The binder covered a surface of the small ribosomal subunit protein uS11m, from leotiomyceta, where the exposed edge of a β-sheet ran beside a helix and a largely hydrophobic patch lay between them. The target's N-terminal tail and the helix following it formed the other flank of the site. The binder was a 65-residue miniprotein with three strands and one helix. Its first strand paired with the sheet edge, its helix lay over the patch, and its own sheet met the N-terminal flank.

Target sequence: MTSVPTDEEINLVTSRYREEEQRHHLHIYATKHNTHVTLTKPNRDALISVSCGNIGFRKAGRGTYDAAYQLAAYVMSRIQDQGLLTQIKRLEIVYRGFGPGREAATKVLMGSEGRNIRNKIIKLTDATRLKFGGTRSPAPRRLG

Starting binder sequence: DEEIDETLEIIIVKEGENYFFFVIHKEGDRETVEVYEVPEEDAEEGLIAAFLIFLEFERELRRQQ

Predicted starting complex, target first:
């Protein structure tokens, strides 16, 4: 633990960001079987929503790091080609799941493909529900 | 036992020539906040570190289960 901020400092930061909160969201849904990337407006309406299957990967290939990397790069190019860079002022990255697409999409965001969106990122959130709804409990015992 | 949500958020705030990364970890009713001050020239390295924290989050949670 590096330092413990005061309650006053915490409240100042979080309240300020809540009040200025008109941000787009980039959802990275990464399971071991597939990756899905969704860009939404502040009101949560989708602007881009694509999966590895949508860009040509099939079956087990959809759950690979390479498929997810290409998907995230495709989304970055779509953002640029559709002129969305001027609309996106503040961006939150929302992670769901722990499949290989999590790392792949992150690499794209940190690489050359994400260079025009990177400075807009102001929040990272993990929304994975590991114990209640995000991941199934350990597989039920098989009766056989 | 109730399954309890555990969340990780990182908020990035620019004030002047510095970035502040607030790393907020909530587990049930417990909340911890760590603050890192990063000069603007190191902002990209700070963001990379924040992403790495998120990439390791699964490993930490799986060890707790």

All structures and binding outcomes here were computed, and none was measured. Each candidate was made from the best design so far, the parent, and compared with it. Substitutions always refer to the binder.

Given Ile12 to Asn, the binder was predicted to bind the target far worse. Ile12 sat in the first strand, where its backbone hydrogen-bonded to that of target Ile122 and it also rested against that residue. With Asn, the binder could not be placed reliably, so there were no new contacts to inspect. Asn is polar and a poor strand former, and it probably undermined both the hydrophobic contact and the pairing. The starting design remained the parent.

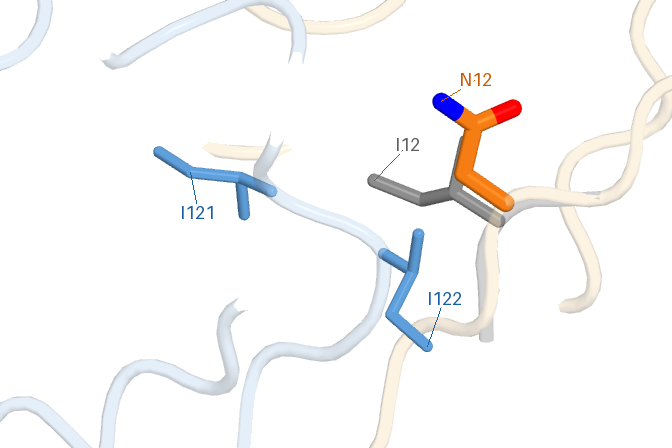
Ile12 to Asn, with the old side chain in gray, the new one in orange, and target Ile121 and Ile122 in blue. Only one of the repeated predictions is pictured each time, with dashes for its possible hydrogen bonds; a bond that most other predictions lack is treated as absent in the text.

For Glu34 to Ser, the computed verdict on binding was neutral. Glu34, in the third strand, only grazed Thr2 and Ser3 in the target's tail, and Ser made no lasting contact at all. The acid seemed to contribute little, and exchanging it for a small polar group offered nothing in return. The substitution was not kept.

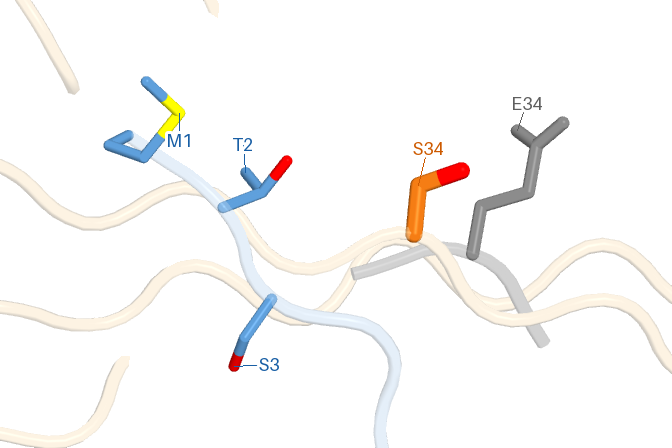
Glu34 to Ser, beside target Met1, Thr2 and Ser3.

A double mutant carried Glu6 to Lys and Phe51 to Ile, and its predicted binding was diminished. Position 6, in the first strand, had no regular partner on the target with either residue. Phe51 reached from the binder's helix into the hydrophobic patch, among target Ile93, Tyr95, Thr106, Leu109, Met110, Ile121 and Leu124. Of these, Ile retained only Thr106 and Met110. Binder Leu55 also lost target Thr106, and binder Phe54 lost a backbone hydrogen bond with target Arg102, which now formed a salt bridge with binder Glu58. An underfilled pocket was the likeliest cause, although the two substitutions were not tested apart. Both were dropped.

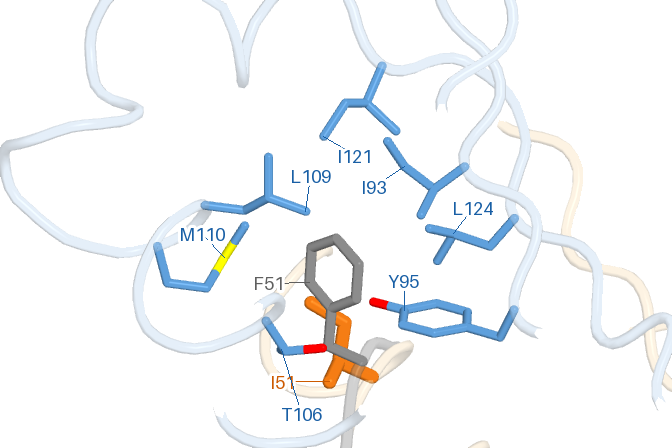
Phe51 to Ile, among target Ile93, Tyr95, Thr106, Leu109, Met110, Ile121 and Leu124.

With Glu3 to Ser, the modelled complex seemed about as tightly bound as before. Glu3, in the binder's opening loop, had leaned on target Lys131, and Ser gave that up. A few contacts along the binder's helix also changed, including the loss of Ile48 against target Met110. A contact between flexible, charged side chains at the rim is often worth little, which would fit this result. The parent stayed as it was.

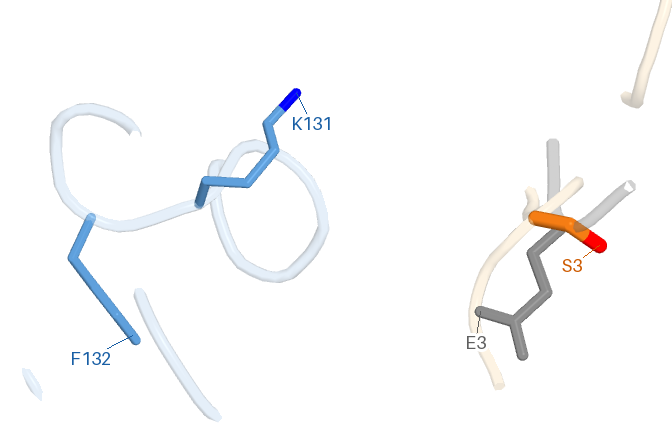
Glu3 to Ser, near target Lys131 and Phe132.

The pairing of Glu3 to Arg with Phe51 to Tyr came out as a large predicted regression from the parent. No dependable arrangement of the complex emerged. Tyr would bring a hydroxyl into the mostly nonpolar surroundings of Phe51, where it would need both room and a hydrogen-bonding partner. That made it the natural suspect, especially as position 3 had tolerated Ser. Arg would, however, put a positive charge near target Lys131, so it could not be cleared. Neither was retained.

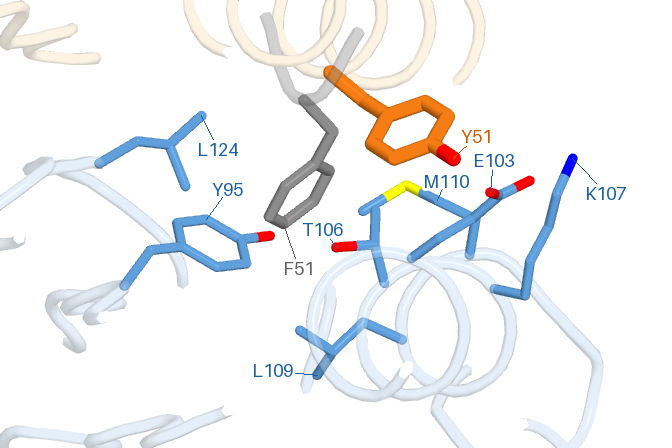
Phe51 to Tyr, with target residues including Tyr95, Thr106, Leu109, Met110 and Leu124.

The model suggested that Phe54 to Tyr left affinity for the target far lower than before. Phe54, a helical turn beyond Phe51, lay against target Tyr95, Leu124, Thr125 and Asp126. The Tyr candidate had no trustworthy docked structure, and here the hydroxyl was the only difference. Presumably the tip of the ring sat too close to the target's sheet to accept an extra polar atom. The parent kept Phe.

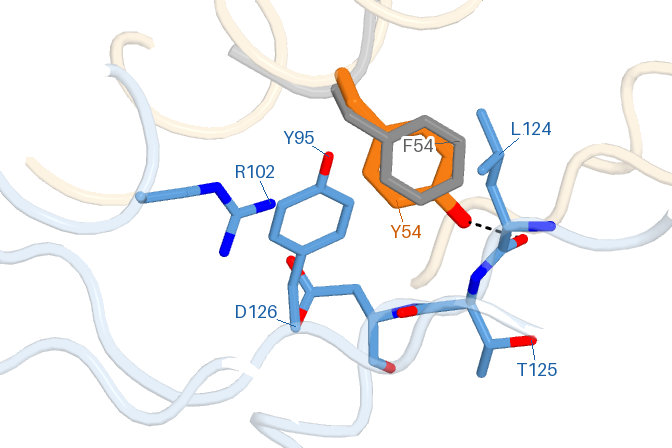
Phe54 to Tyr, with target Tyr95, Arg102, Leu124, Thr125 and Asp126.

If given Val33 to Arg, the binder was expected to bind much as it had. Val33, in the third strand, touched target Pro5, whereas Arg reached target Ile10 and hydrogen-bonded to target Asn11. The binder shifted, gaining salt bridges from its Glu3 to target Arg129 and from its Glu9 to target Arg18. Meanwhile its helix lost the Ile48 contact with target Met110 and the Phe54 hydrogen bond with target Arg102. Gains and losses may simply have cancelled, and Val stayed.

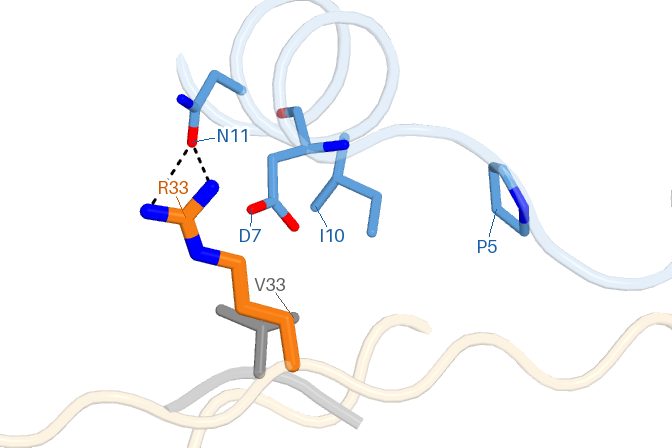
Val33 to Arg, near target Pro5, Asp7, Ile10 and Asn11.

On Glu44 to Ile, the predicted verdict was unfavorable. Glu44, early in the binder's helix, formed a salt bridge with target Arg118, while Ile found no stable partner. New contacts elsewhere, binder Ile12 with target Ile121 and binder Arg62 with target Phe98, evidently did not compensate. This border of the hydrophobic patch appeared to call for a complementary charge, and the candidate was set aside.

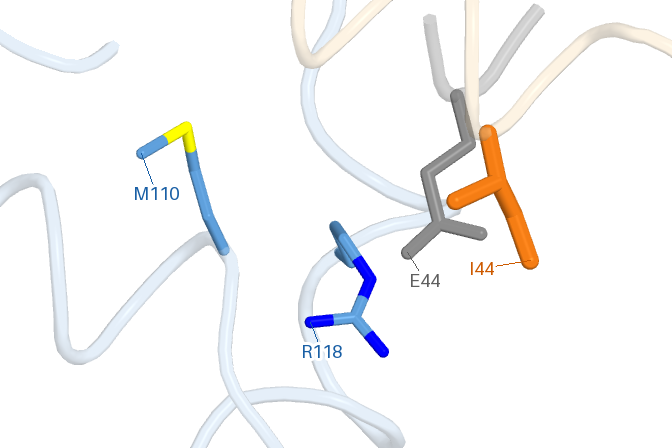
Glu44 to Ile, with target Met110 and Arg118.

In the Glu34 to Leu mutant, predicted binding to the target was greatly enhanced. Where Glu had only brushed the target's tail, Leu settled against its Thr2 and Val4. The first strand also gained contacts, binder Ile11 with target Val13 and binder Ile12 with target Ile121. Target Arg102 exchanged its hydrogen bond with binder Phe54 for a salt bridge with binder Glu58. Since Ser had removed the same charge to no effect, the benefit probably came from a side chain able to lie against the tail. This candidate became the parent.

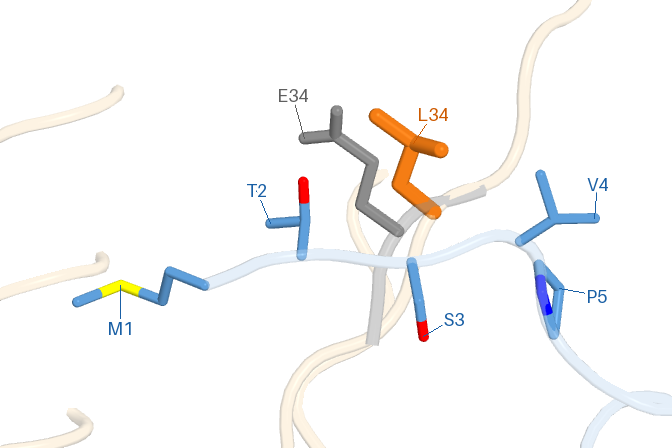
Glu34 to Leu, alongside target residues Met1 through Pro5.

With Ala49 to Arg, the complex seemed no more or less tightly bound in the prediction. Ala49, on the binder's helix, had no consistent contact with the target, and Arg was long enough to hydrogen-bond to target Thr2. Such a bond competes with water and restrains a mobile side chain, which may explain why it brought no net gain. It was not carried forward.

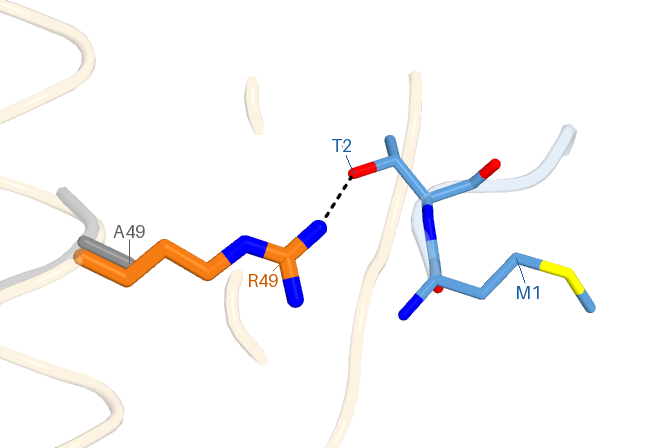
Ala49 to Arg, near target Met1 and Thr2.

Glu2 to Gln registered as essentially no change from the parent in computed binding. Neither residue engaged the target from this position in the binder's opening loop, so there was apparently little for the loss of charge to affect. Glu was left in place.

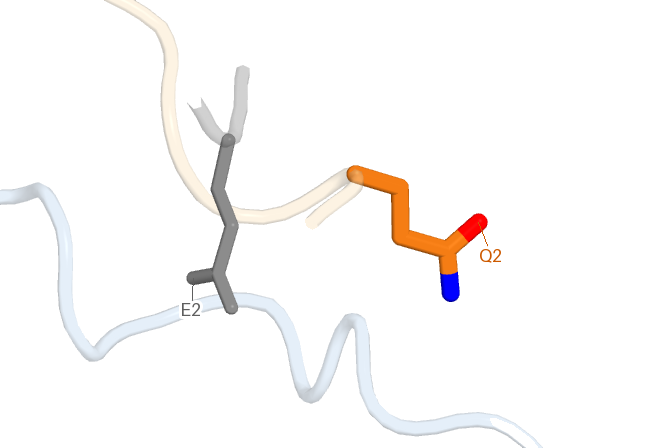
Glu2 to Gln, with the old binder superposed on the new pose and no target residue near enough to draw.

According to the model, Leu34 to Arg together with Phe54 to Met left affinity higher than before. Arg34 lay along target Thr2 and Ser3 and hydrogen-bonded to Thr2, including its backbone, though the contact Leu had made with target Val4 was gone. Met54 kept the ring's former neighbours, target Tyr95, Leu124, Thr125 and Asp126, and restored the backbone hydrogen bond with target Arg102. That arginine also gained a contact with binder Leu55 and lost its salt bridge with binder Glu58.

Arg plausibly suited the tail by combining a long aliphatic stem with a polar tip, while flexible, nonpolar Met could adapt to a space that had not accepted Tyr. Neither was tested alone, so the credit belonged to the pair, and both passed into the new parent.

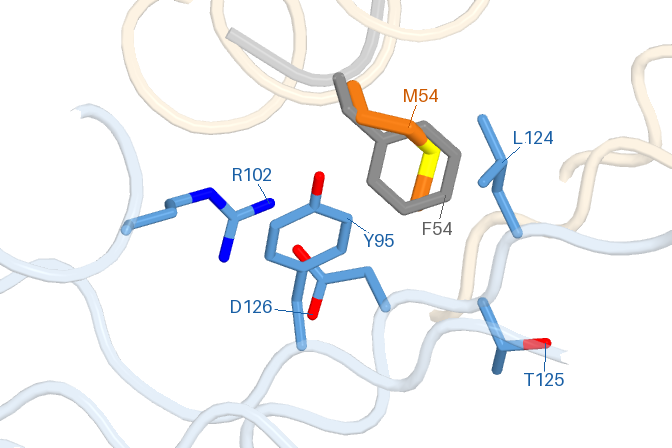
Phe54 to Met, with target Tyr95, Arg102, Leu124, Thr125 and Asp126.

Given Ile11 to Tyr, the binder was predicted to hold the target less well. Ile11, in the pairing strand, sat among target Val13, Tyr17 and Lys123. Tyr traded target Val13 for Thr14 and added a hydrogen bond to Lys123, and binder Ile48 picked up target Met110. Across the sheet, however, binder Arg34 lost its hydrogen bonds and packing with target Thr2. The larger ring may have nudged the target's N-terminal segment enough to loosen the tail. Ile was retained.

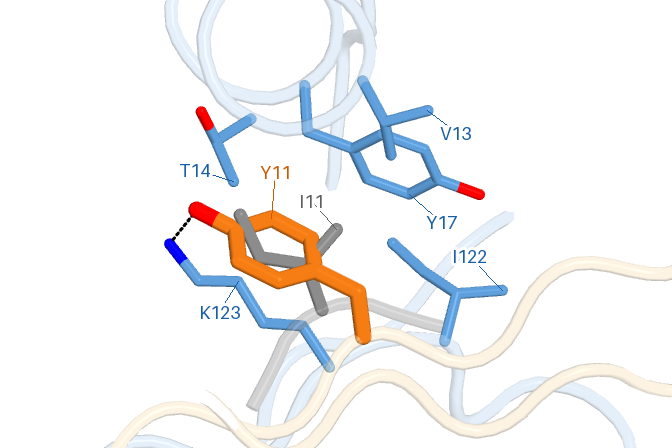
Ile11 to Tyr, among target Val13, Thr14, Tyr17, Ile122 and Lys123.

For Phe20 to His, the modelled verdict was neutral. Phe20, in the second strand, rested on Glu9 and Leu12 of the target's N-terminal helix. His replaced that packing with a hydrogen bond to the same Glu9, apparently an even exchange, and the parent was unchanged.

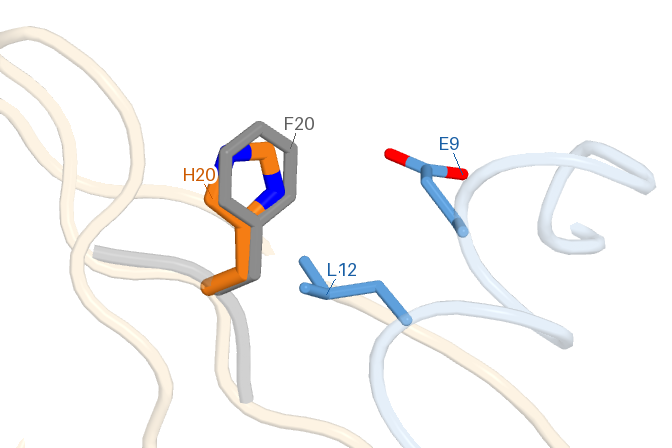
Phe20 to His, beside target Glu9 and Leu12.

The Glu58 to Gly mutant showed enhanced binding in the calculation. Glu58, in the later part of the binder's helix, had lain against target Phe98, whereas Gly only skimmed target Phe98 and Arg102. The gains were elsewhere: binder Arg59 formed a salt bridge with target Glu103, and binder Ile48 met target Met110. Gly usually costs a helix some stability, and its own contacts did not explain the result. Removing the side chain may have let the helix seat better. This candidate became the parent.

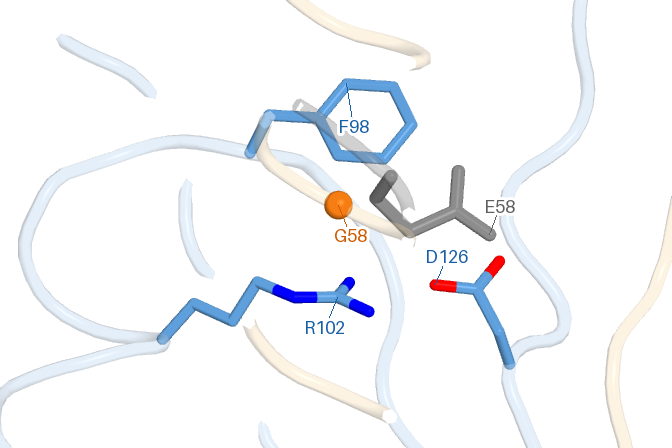
Glu58 to Gly, with target Phe98, Arg102 and Asp126.

With Glu44 to Asp, the predicted complex seemed about as tight as the parent's. The shorter acid still made the salt bridge with target Arg118. Set beside the loss seen with Ile, this suggested that the charge mattered more than the exact reach. Glu stayed.

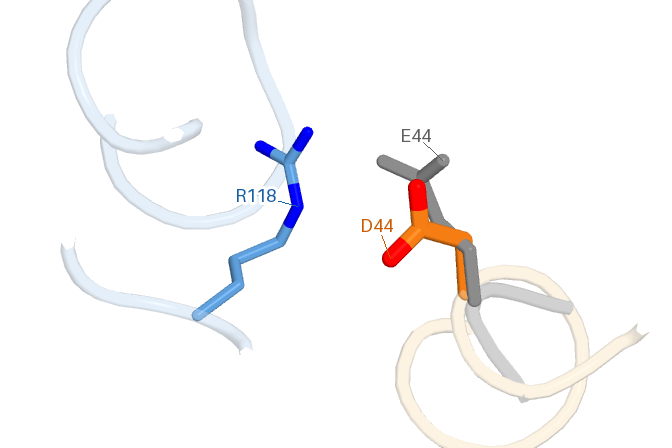
Glu44 to Asp, with target Arg118.

Phe20 to Tyr amounted to no appreciable change from the parent in predicted binding. Tyr kept the contact with target Leu12 but not with target Glu9, and binder Arg34 gained a contact with target Val4. The hydroxyl that had been so costly at position 54 was tolerated here, probably because this site was less confined. It was not adopted.

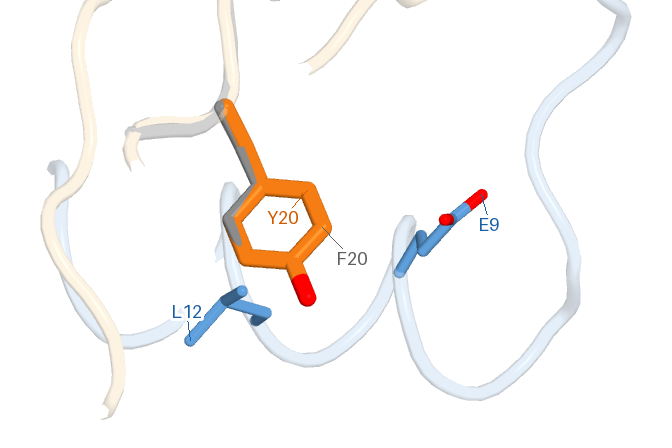
Phe20 to Tyr, beside target Glu9 and Leu12.

The best design overall differed from the start by Glu34 to Arg, Phe54 to Met and Glu58 to Gly. It was predicted to bind far better than the starting design, and its interface was modelled with confidence.

Final binder sequence: DEEIDETLEIIIVKEGENYFFFVIHKEGDRETVRVYEVPEEDAEEGLIAAFLIMLEFGRELRRQQ

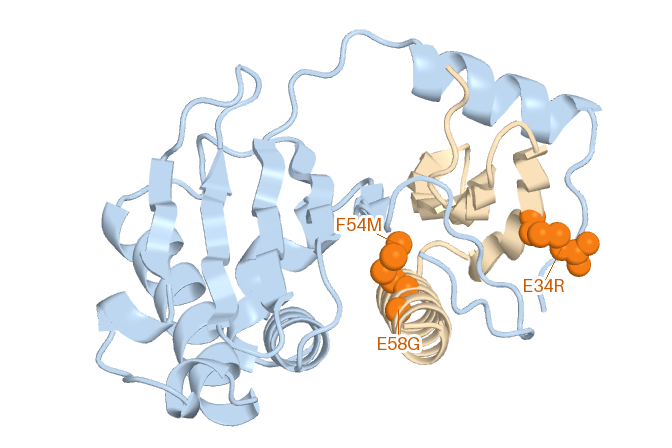
The whole final complex, with the target in pale blue, the binder in pale orange and the side chains that differ from the start as orange spheres.

Taken together, the predictions favored a binder that extended the target's sheet and filled the hydrophobic patch beside it. Binder Leu8, Ile10 and Ile12 paired with the backbone of target Asp126, Leu124 and Ile122, and position 12 appeared to need a nonpolar strand former. On the binder's helix, the favored residues were Phe at 51, a sizeable nonpolar side chain such as Met or Phe at 54, and an acid at 44 facing target Arg118. Gly did better than Glu at 58. At 34, the predictions favored a side chain able to lie along the target's tail, either Leu or, in company with Met54, Arg.

They argued against Asn at 12, Tyr at 11 or 54, and a hydrophobic replacement for the acid at 44. Ile and Tyr at 51 also looked best avoided, though each was seen only with a second substitution. Binder positions 2, 3, 20, 33 and 49 tolerated the single changes tried, and new hydrogen bonds at the rim were not by themselves enough to raise predicted affinity.